# Shaping a minibinder against a MarR family regulator

The target was a DNA-binding MarR family transcriptional regulator from Pseudonocardia: MSDPFFESRPEHMPLGKLVSWVGGAMQSYYRRSVARHGVTGTAIGVLGALAHAEGLSQRELAGRVGVTPATLTPVLDTLEQEGRIGRERDTSDRRIVRLWITDDGRTHLRTVFTEVAATFRAQMPQPPPEHEPIIREYLVAVLAAVSQDSGSGPGRHAAGDEPTGKGAER

The starting design was a 71-residue minibinder: MSRRRRRARGLPPRLLMEFVLALAWTPDTPESKERLFRQFEERVRREFREAGYSEEEAERFLEILREIKDA

Predicted complex (target, then binder):
């Protein structure tokens, strides 16, 4: 009776739609999991960026995190108050303020992501071993199909992009 | 905004999220986690290079991922 294209129940919807839906749901799950550790996605992004590129200005950091410098101001103030980052004037040019991650900030970064990964692993179902090869074959085929980027002219890449379920509902 | 800056915008947080999600589905054995890391390493090096990050920055980012997988 109901049209499968519009079926909203996961048990009955077309598999391609289900893959897309799962991809979006996993991203939402990740964001909520990080937030349960009392940090915003922006805050954890700041710590990650400073862990691999110390001495950034606020403008440089904003670019790496993907936000505006104005968005960073309250986040940096909070992280500094918490002892997770520091600010220091450049020894060669004291007009430049450089940002760095503290040892406490590095520990917090590692703890959050270690706990997020562990929580995911504990909550994610595993298929029966006898079903795994069939499920893998299908998902790999879907990934290969969507990773052949038709816009792969000069300057773009067809592989290594997000999982097939992300943003596919266009 | 330049093409390089557009590619660089928000790249490390996105790659970090994808790694953590992939790690959650990876069997909890050193061998499986190391295999995931090696697969991700090539992607990180390529995307950092294309976004204008230095090789040193890529190496430090990869060390963060390694610490997460080894914890």
């Amino acid at each position: 009776m109901s049209d499968p294209f519009f079926e909203s129940r996961p048990e009955h919807m077309p598999l391609g739609k289900l893959v897309s839906w799962v991809g979006g749901a996993m991203q939402s799950y990740y964001r909520r999991s990080v937030a349960r550790h009392g940090v915003t996605g922006t805050a954890i992004g700041v710590l990650g960026a400073l862990a691999h590129a110390e001495g950034l200005s606020q403008r440089e950091l904003a670019g790496r995190v993907g936000v505006t410098p104005a968005t960073l101001t309250p986040v940096l103030d909070t992280l500094e108050q918490e002892g997770r980052i520091g600010r220091e004037r450049d020894t060669s040019d004291r007009r430049i303020v450089r940002l760095w991650i503290t040892d406490d900030g590095r520990t917090h970064l590692r703890t959050v992501f270690t706990e997020v990964a562990a929580t995911f692993r504990a909550q994610m179902p595993q298929p029966p071993p006898e079903h795994e090869p069939i499920i893998r074959e299908y998902l790999v085929a879907v990934l290969a199909a969507v990773s052949q980027d038709s816009g792969s002219g000069p300057g773009r890449h067809a592989a290594g992009d997000e999982p097939t379920g992300k943003g596919a509902e266009r | 905004m330049s093409r390089r800056r557009r590619r660089a915008r928000g790249l490390p947080p996105r790659l970090l999220m994808e790694f953590v999600l992939a790690l959650a589905w990876t069997p909890d054995t050193p061998e499986s986690k190391e295999r995931l890391f090696r697969q991700f390493e090539e992607r990180v090096r390529r995307e950092f290079r294309e976004a204008g990050y230095s090789e040193e920055e890529a190496e430090r980012f990869l060390e963060i991922l390694r610490e997460i997988k080894d914890a």

The site was largely helical. The binder's second helix lay across a nonpolar surface that included the target's Tyr30, Phe113, Val116 and Phe120. Its third and fourth helices gathered around the target's His52, near Arg64.

All structures were computed, and every effect on binding described here is a prediction from those models rather than a measurement. Each round mutated the baseline, the best binder up to that point.

## Helix 2 and the flanking helices

In round 1, Ala24Gly ranked higher and became the baseline. In helix 2, the alanine had packed against the target's Phe120, whereas glycine only grazed Ala117, Phe120 and Arg121. Glycine usually destabilizes a helix, but removing the methyl group may have eased a tight fit here.

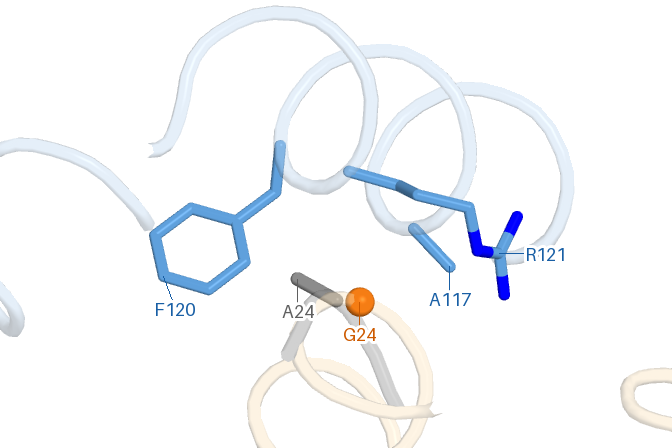
Ala24Gly beside the target's Ala117, Phe120 and Arg121, with the old side chain gray, the new one orange and target residues blue. Throughout, dashed lines are the polar contacts of just the one model drawn; a bond that most other predictions lack is treated as absent in the text.

Round 2 tried Arg7Lys in helix 1, which ranked lower. The arginine had made no lasting contact, but the lysine lay against the target's Arg64. Repulsion between these positive charges may have outweighed the contacts gained elsewhere.

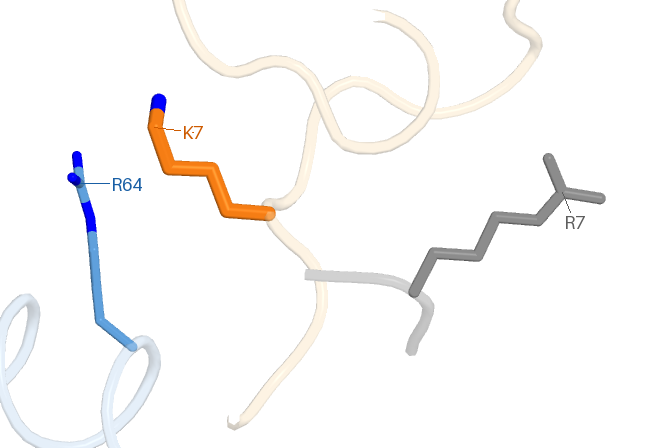
Arg7Lys near the target's Arg64, with the old binder laid onto the new pose.

Ile68Arg, in round 3, ranked far lower. The isoleucine in helix 4 had packed on the target's Phe113, and with arginine the binder could not be placed reliably. A long, charged side chain was probably a poor match for this nonpolar patch.

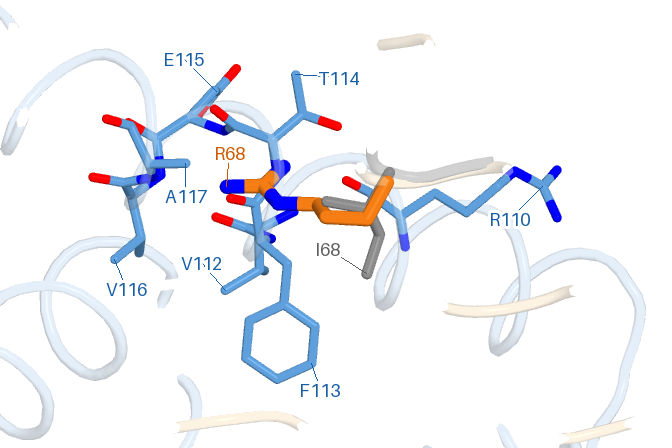
Ile68Arg laid onto the earlier pose, beside target residues Arg110 and Val112 through Ala117.

Round 4 combined Arg43Lys with Glu57Ala and ranked lower. Position 43, in helix 3, had no steady contact with either side chain. Glu57, in helix 4, had touched the target's Ala53 and formed a salt bridge with Arg64, while alanine merely brushed His52. The missing charge pair was the likelier cause, although neither mutation was tested alone.

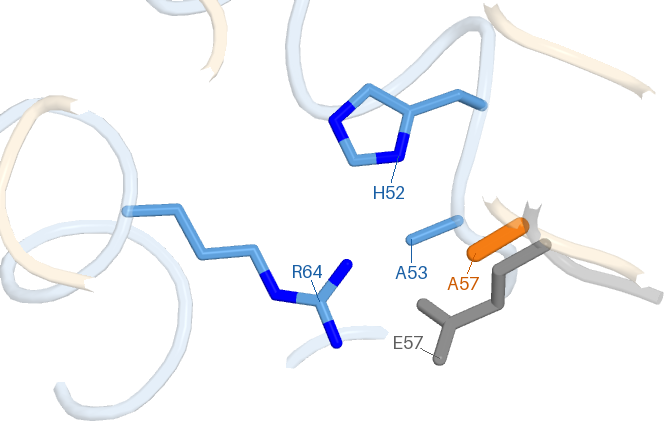
Glu57Ala with the target's His52, Ala53 and Arg64.

## The face and ends of helix 2

Met17Val ranked lower in round 5. Methionine had reached the target's Gln27 and Tyr30, but valine reached only Tyr30, and the binder's Val20 lost its own contact with that ring. The short, branched side chain apparently could not span the same gap.

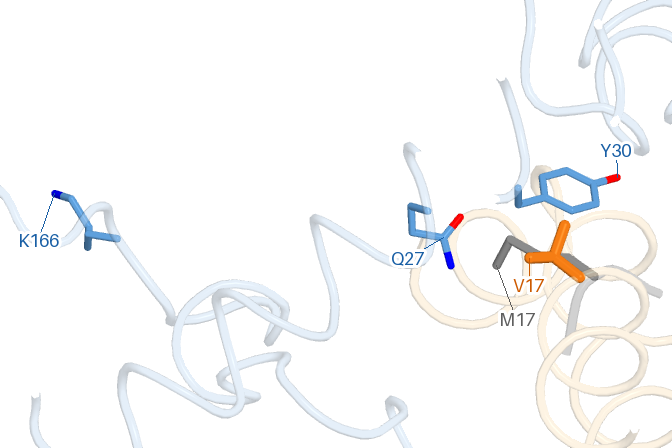
Met17Val with the target's Gln27, Tyr30 and Lys166.

Round 6 paired Val20Ala with Asp28Asn, and the variant ranked lower. Valine had nestled among the target's Tyr30, Phe113, Val116 and Ala117, of which alanine kept only Phe113. Loop residue 28 rested on the target's Arg121 before and after. Lost nonpolar packing was a plausible cause, though the two effects were not separated.

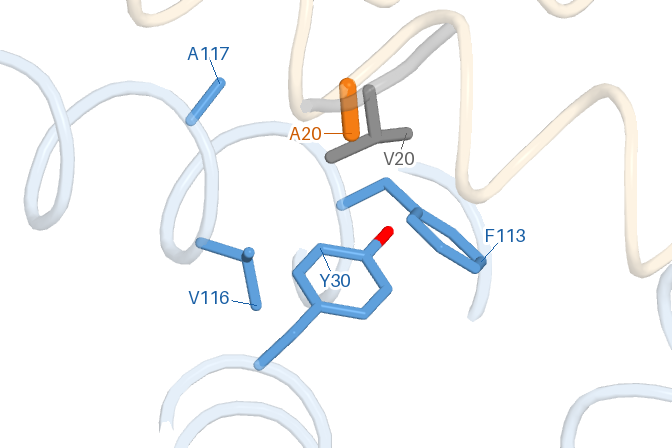
Val20Ala among the target's Tyr30, Phe113, Val116 and Ala117.

In round 7, Pro13Trp ranked far lower. Near the start of helix 2, proline had touched the target's Val65, while tryptophan met Ile44, Gly45 and Phe113. The pose shifted, costing the binder's Gly10 its backbone hydrogen bond to the target's Gly63 and pulling the binder's Val20 off Tyr30. The large, rigid ring may have been too bulky for the space.

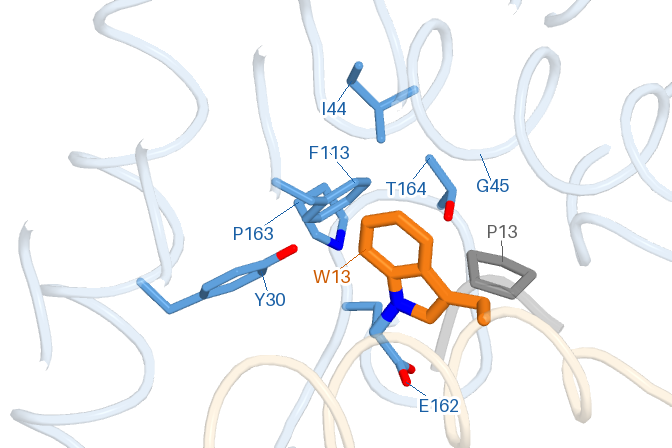
Pro13Trp with target residues including Tyr30, Ile44, Gly45 and Phe113.

Pro12Ser and Asp28Asn, combined in round 8, ranked higher, and both were carried forward. Pro12 had simply packed on the target's His52, while serine kept that contact and added a hydrogen bond. Asn28 stayed against the target's Arg121, as aspartate had. A hydroxyl suits histidine's polar ring, making the new bond an attractive explanation, but serine was never tested alone.

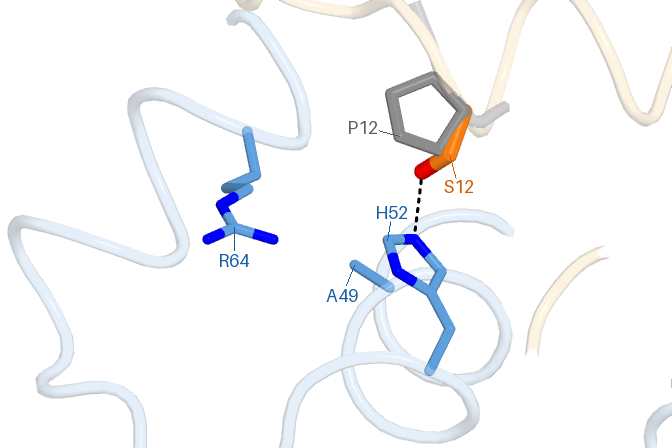
Pro12Ser with the target's Ala49, His52 and Arg64.

## The rim of the interface

Round 9 introduced Ile64Leu, which ranked about the same, so isoleucine stayed. This helix 4 position traded packing on the target's Ala51 for Leu109, and the binder's Glu67 gained a salt bridge to the target's Arg106. Either nonpolar isomer seemed to fit.

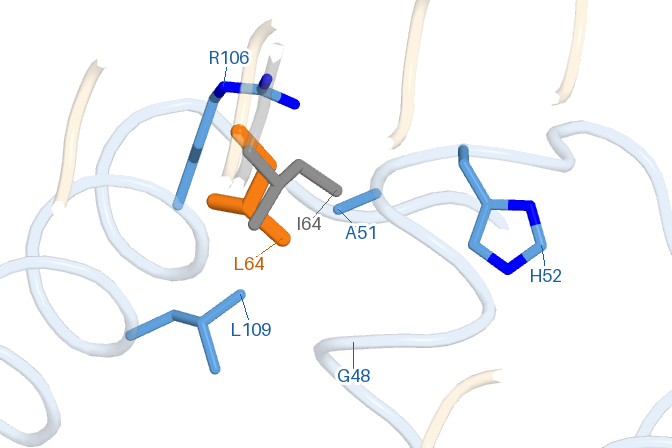
Ile64Leu among the target's Gly48, Ala51, His52, Arg106 and Leu109.

Arg6Lys, in round 10, left the ranking essentially unchanged and was not kept. Neither side chain at this helix 1 position engaged the target steadily, and the charge was conserved.

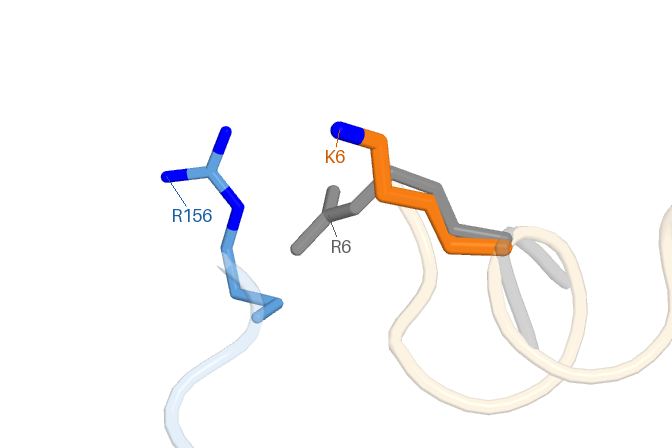
Arg6Lys with the target's Arg156.

In round 11, Glu67Asp ranked level with the baseline, which remained in place. Glutamate had packed against the target's Arg110 and formed a salt bridge with it, whereas the shorter aspartate hardly reached it. That bridge evidently added little, perhaps because water competes well for charges at an interface edge.

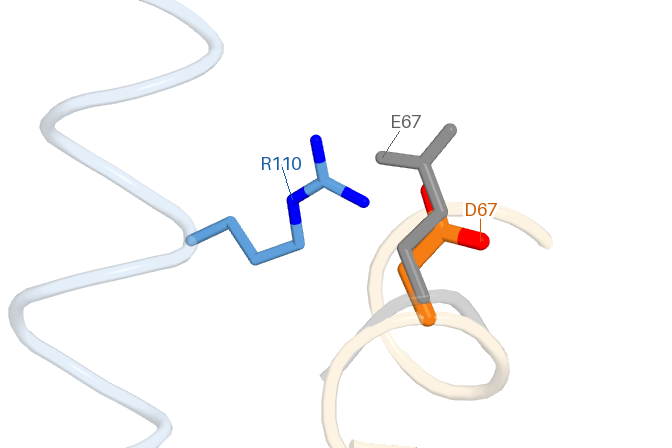
Glu67Asp beside the target's Arg110.

Asn28Phe ranked lower in round 12. Both side chains lay against the target's Arg121, so the contacts did not explain the drop. An aromatic ring may simply have suited this loop less well than a small polar group.

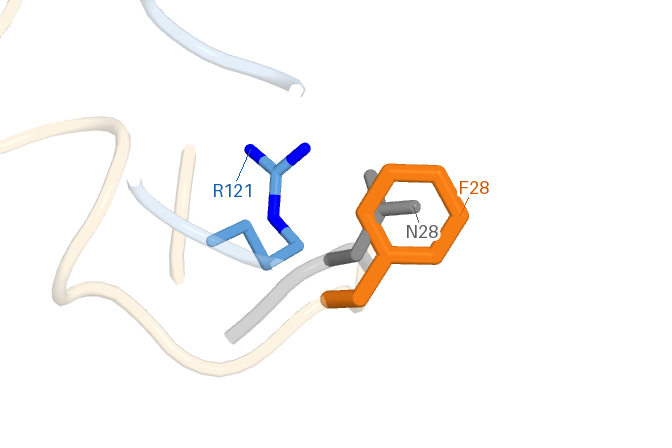
Asn28Phe beside the target's Arg121.

Round 13 tested Arg6Gln, which ranked about the same and was set aside. Glutamine, like arginine, found no regular partner on the target, suggesting that even the charge at this position mattered little.

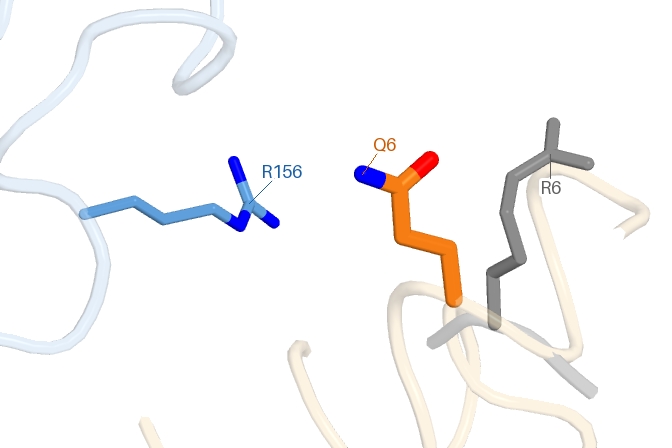
Arg6Gln with the target's Arg156.

## Helix 2 against the nonpolar surface

Together, Val20Phe and Gly24Pro ranked lower in round 14. Phenylalanine kept valine's contacts with the target's Phe113, Val116 and Ala117 and added Tyr30 and Phe120. Where glycine had scarcely touched, proline packed on the target's Phe120 and Met124, with a backbone hydrogen bond to Gln126. However, the binder's Pro13, Leu21 and Leu23 lost their respective contacts with Gly45, Tyr30 and Ala117. Crowding by the ring or distortion of the helix by proline could have been responsible.

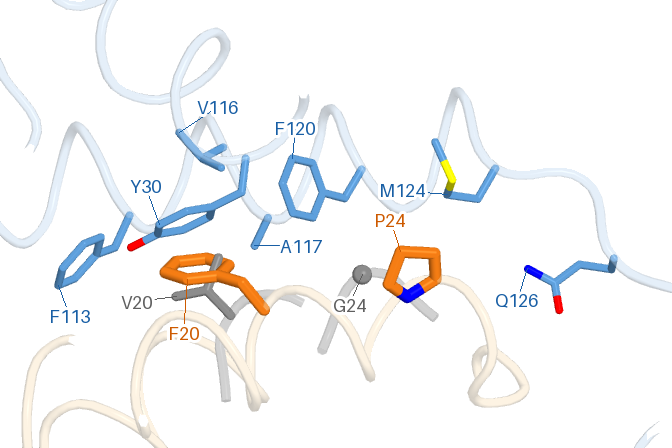
Val20Phe and Gly24Pro with the target's Tyr30, Phe113, Val116, Ala117, Phe120, Met124 and Gln126.

In round 15, Pro13Leu ranked higher and became the baseline. Proline had by then been resting on the target's Gly45, and leucine reached Ile44 as well. The pose shifted: the binder's Met17 left the target's Gln27 for Val34 and Phe113, and its Glu57 gained a hydrogen bond to His52. The binder's Gly10 lost its bond to Gly63, just as with tryptophan, so that loss alone could not explain the earlier drop. The smaller, more flexible leucine probably fitted where tryptophan had not, although the baselines also differed.

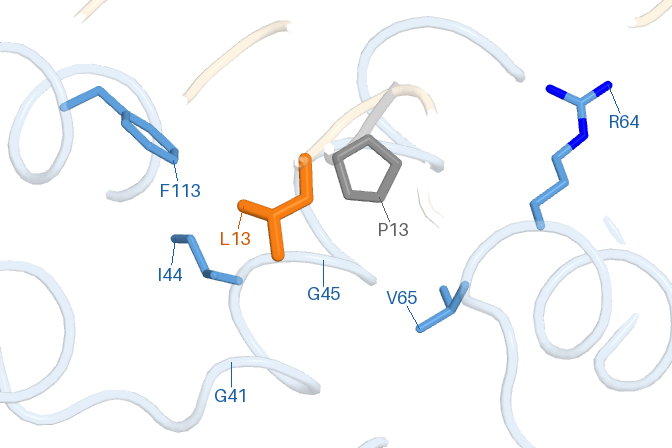
Pro13Leu among the target's Gly41, Ile44, Gly45, Arg64, Val65 and Phe113.

## What this target wants from a binder

The best design carried Pro12Ser, Pro13Leu, Ala24Gly and Asp28Asn, and it ranked far higher than the start, with a confidently predicted interface.

Its sequence was: MSRRRRRARGLSLRLLMEFVLALGWTPNTPESKERLFRQFEERVRREFREAGYSEEEAERFLEILREIKDA

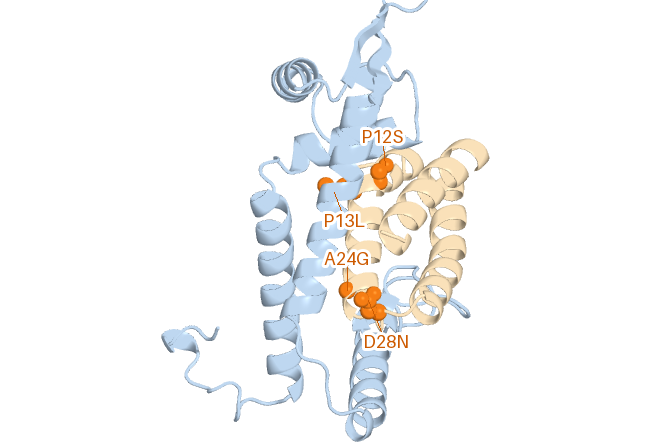
The whole final complex, with the target pale blue, the binder pale orange and side chains that differ from the start as orange spheres.

The predictions favored a nonpolar core of moderately sized side chains. The binder's Leu13 covered the target's Ile44 and Gly45, while its Leu16, Met17, Val20 and Ile68 converged on the target's Phe113. Binder position 17 appeared to need methionine's reach, and position 24 did best as glycine.

Around that core, the models favored matched polar partners: the binder's Ser12 at the target's His52, its Glu57 at His52 and Arg64, and its Asn28 beside Arg121. Support for these came largely from paired mutations. Binder positions 6, 64 and 67 tolerated the substitutions tried.

The predictions argued against arginine at binder position 68, aromatic rings at 13 or 28, and lysine at 7, near the target's Arg64. Variants that shrank or enlarged Val20 also ranked lower, though each carried a second mutation. Overall, the models appeared to reward a good fit more than added bulk.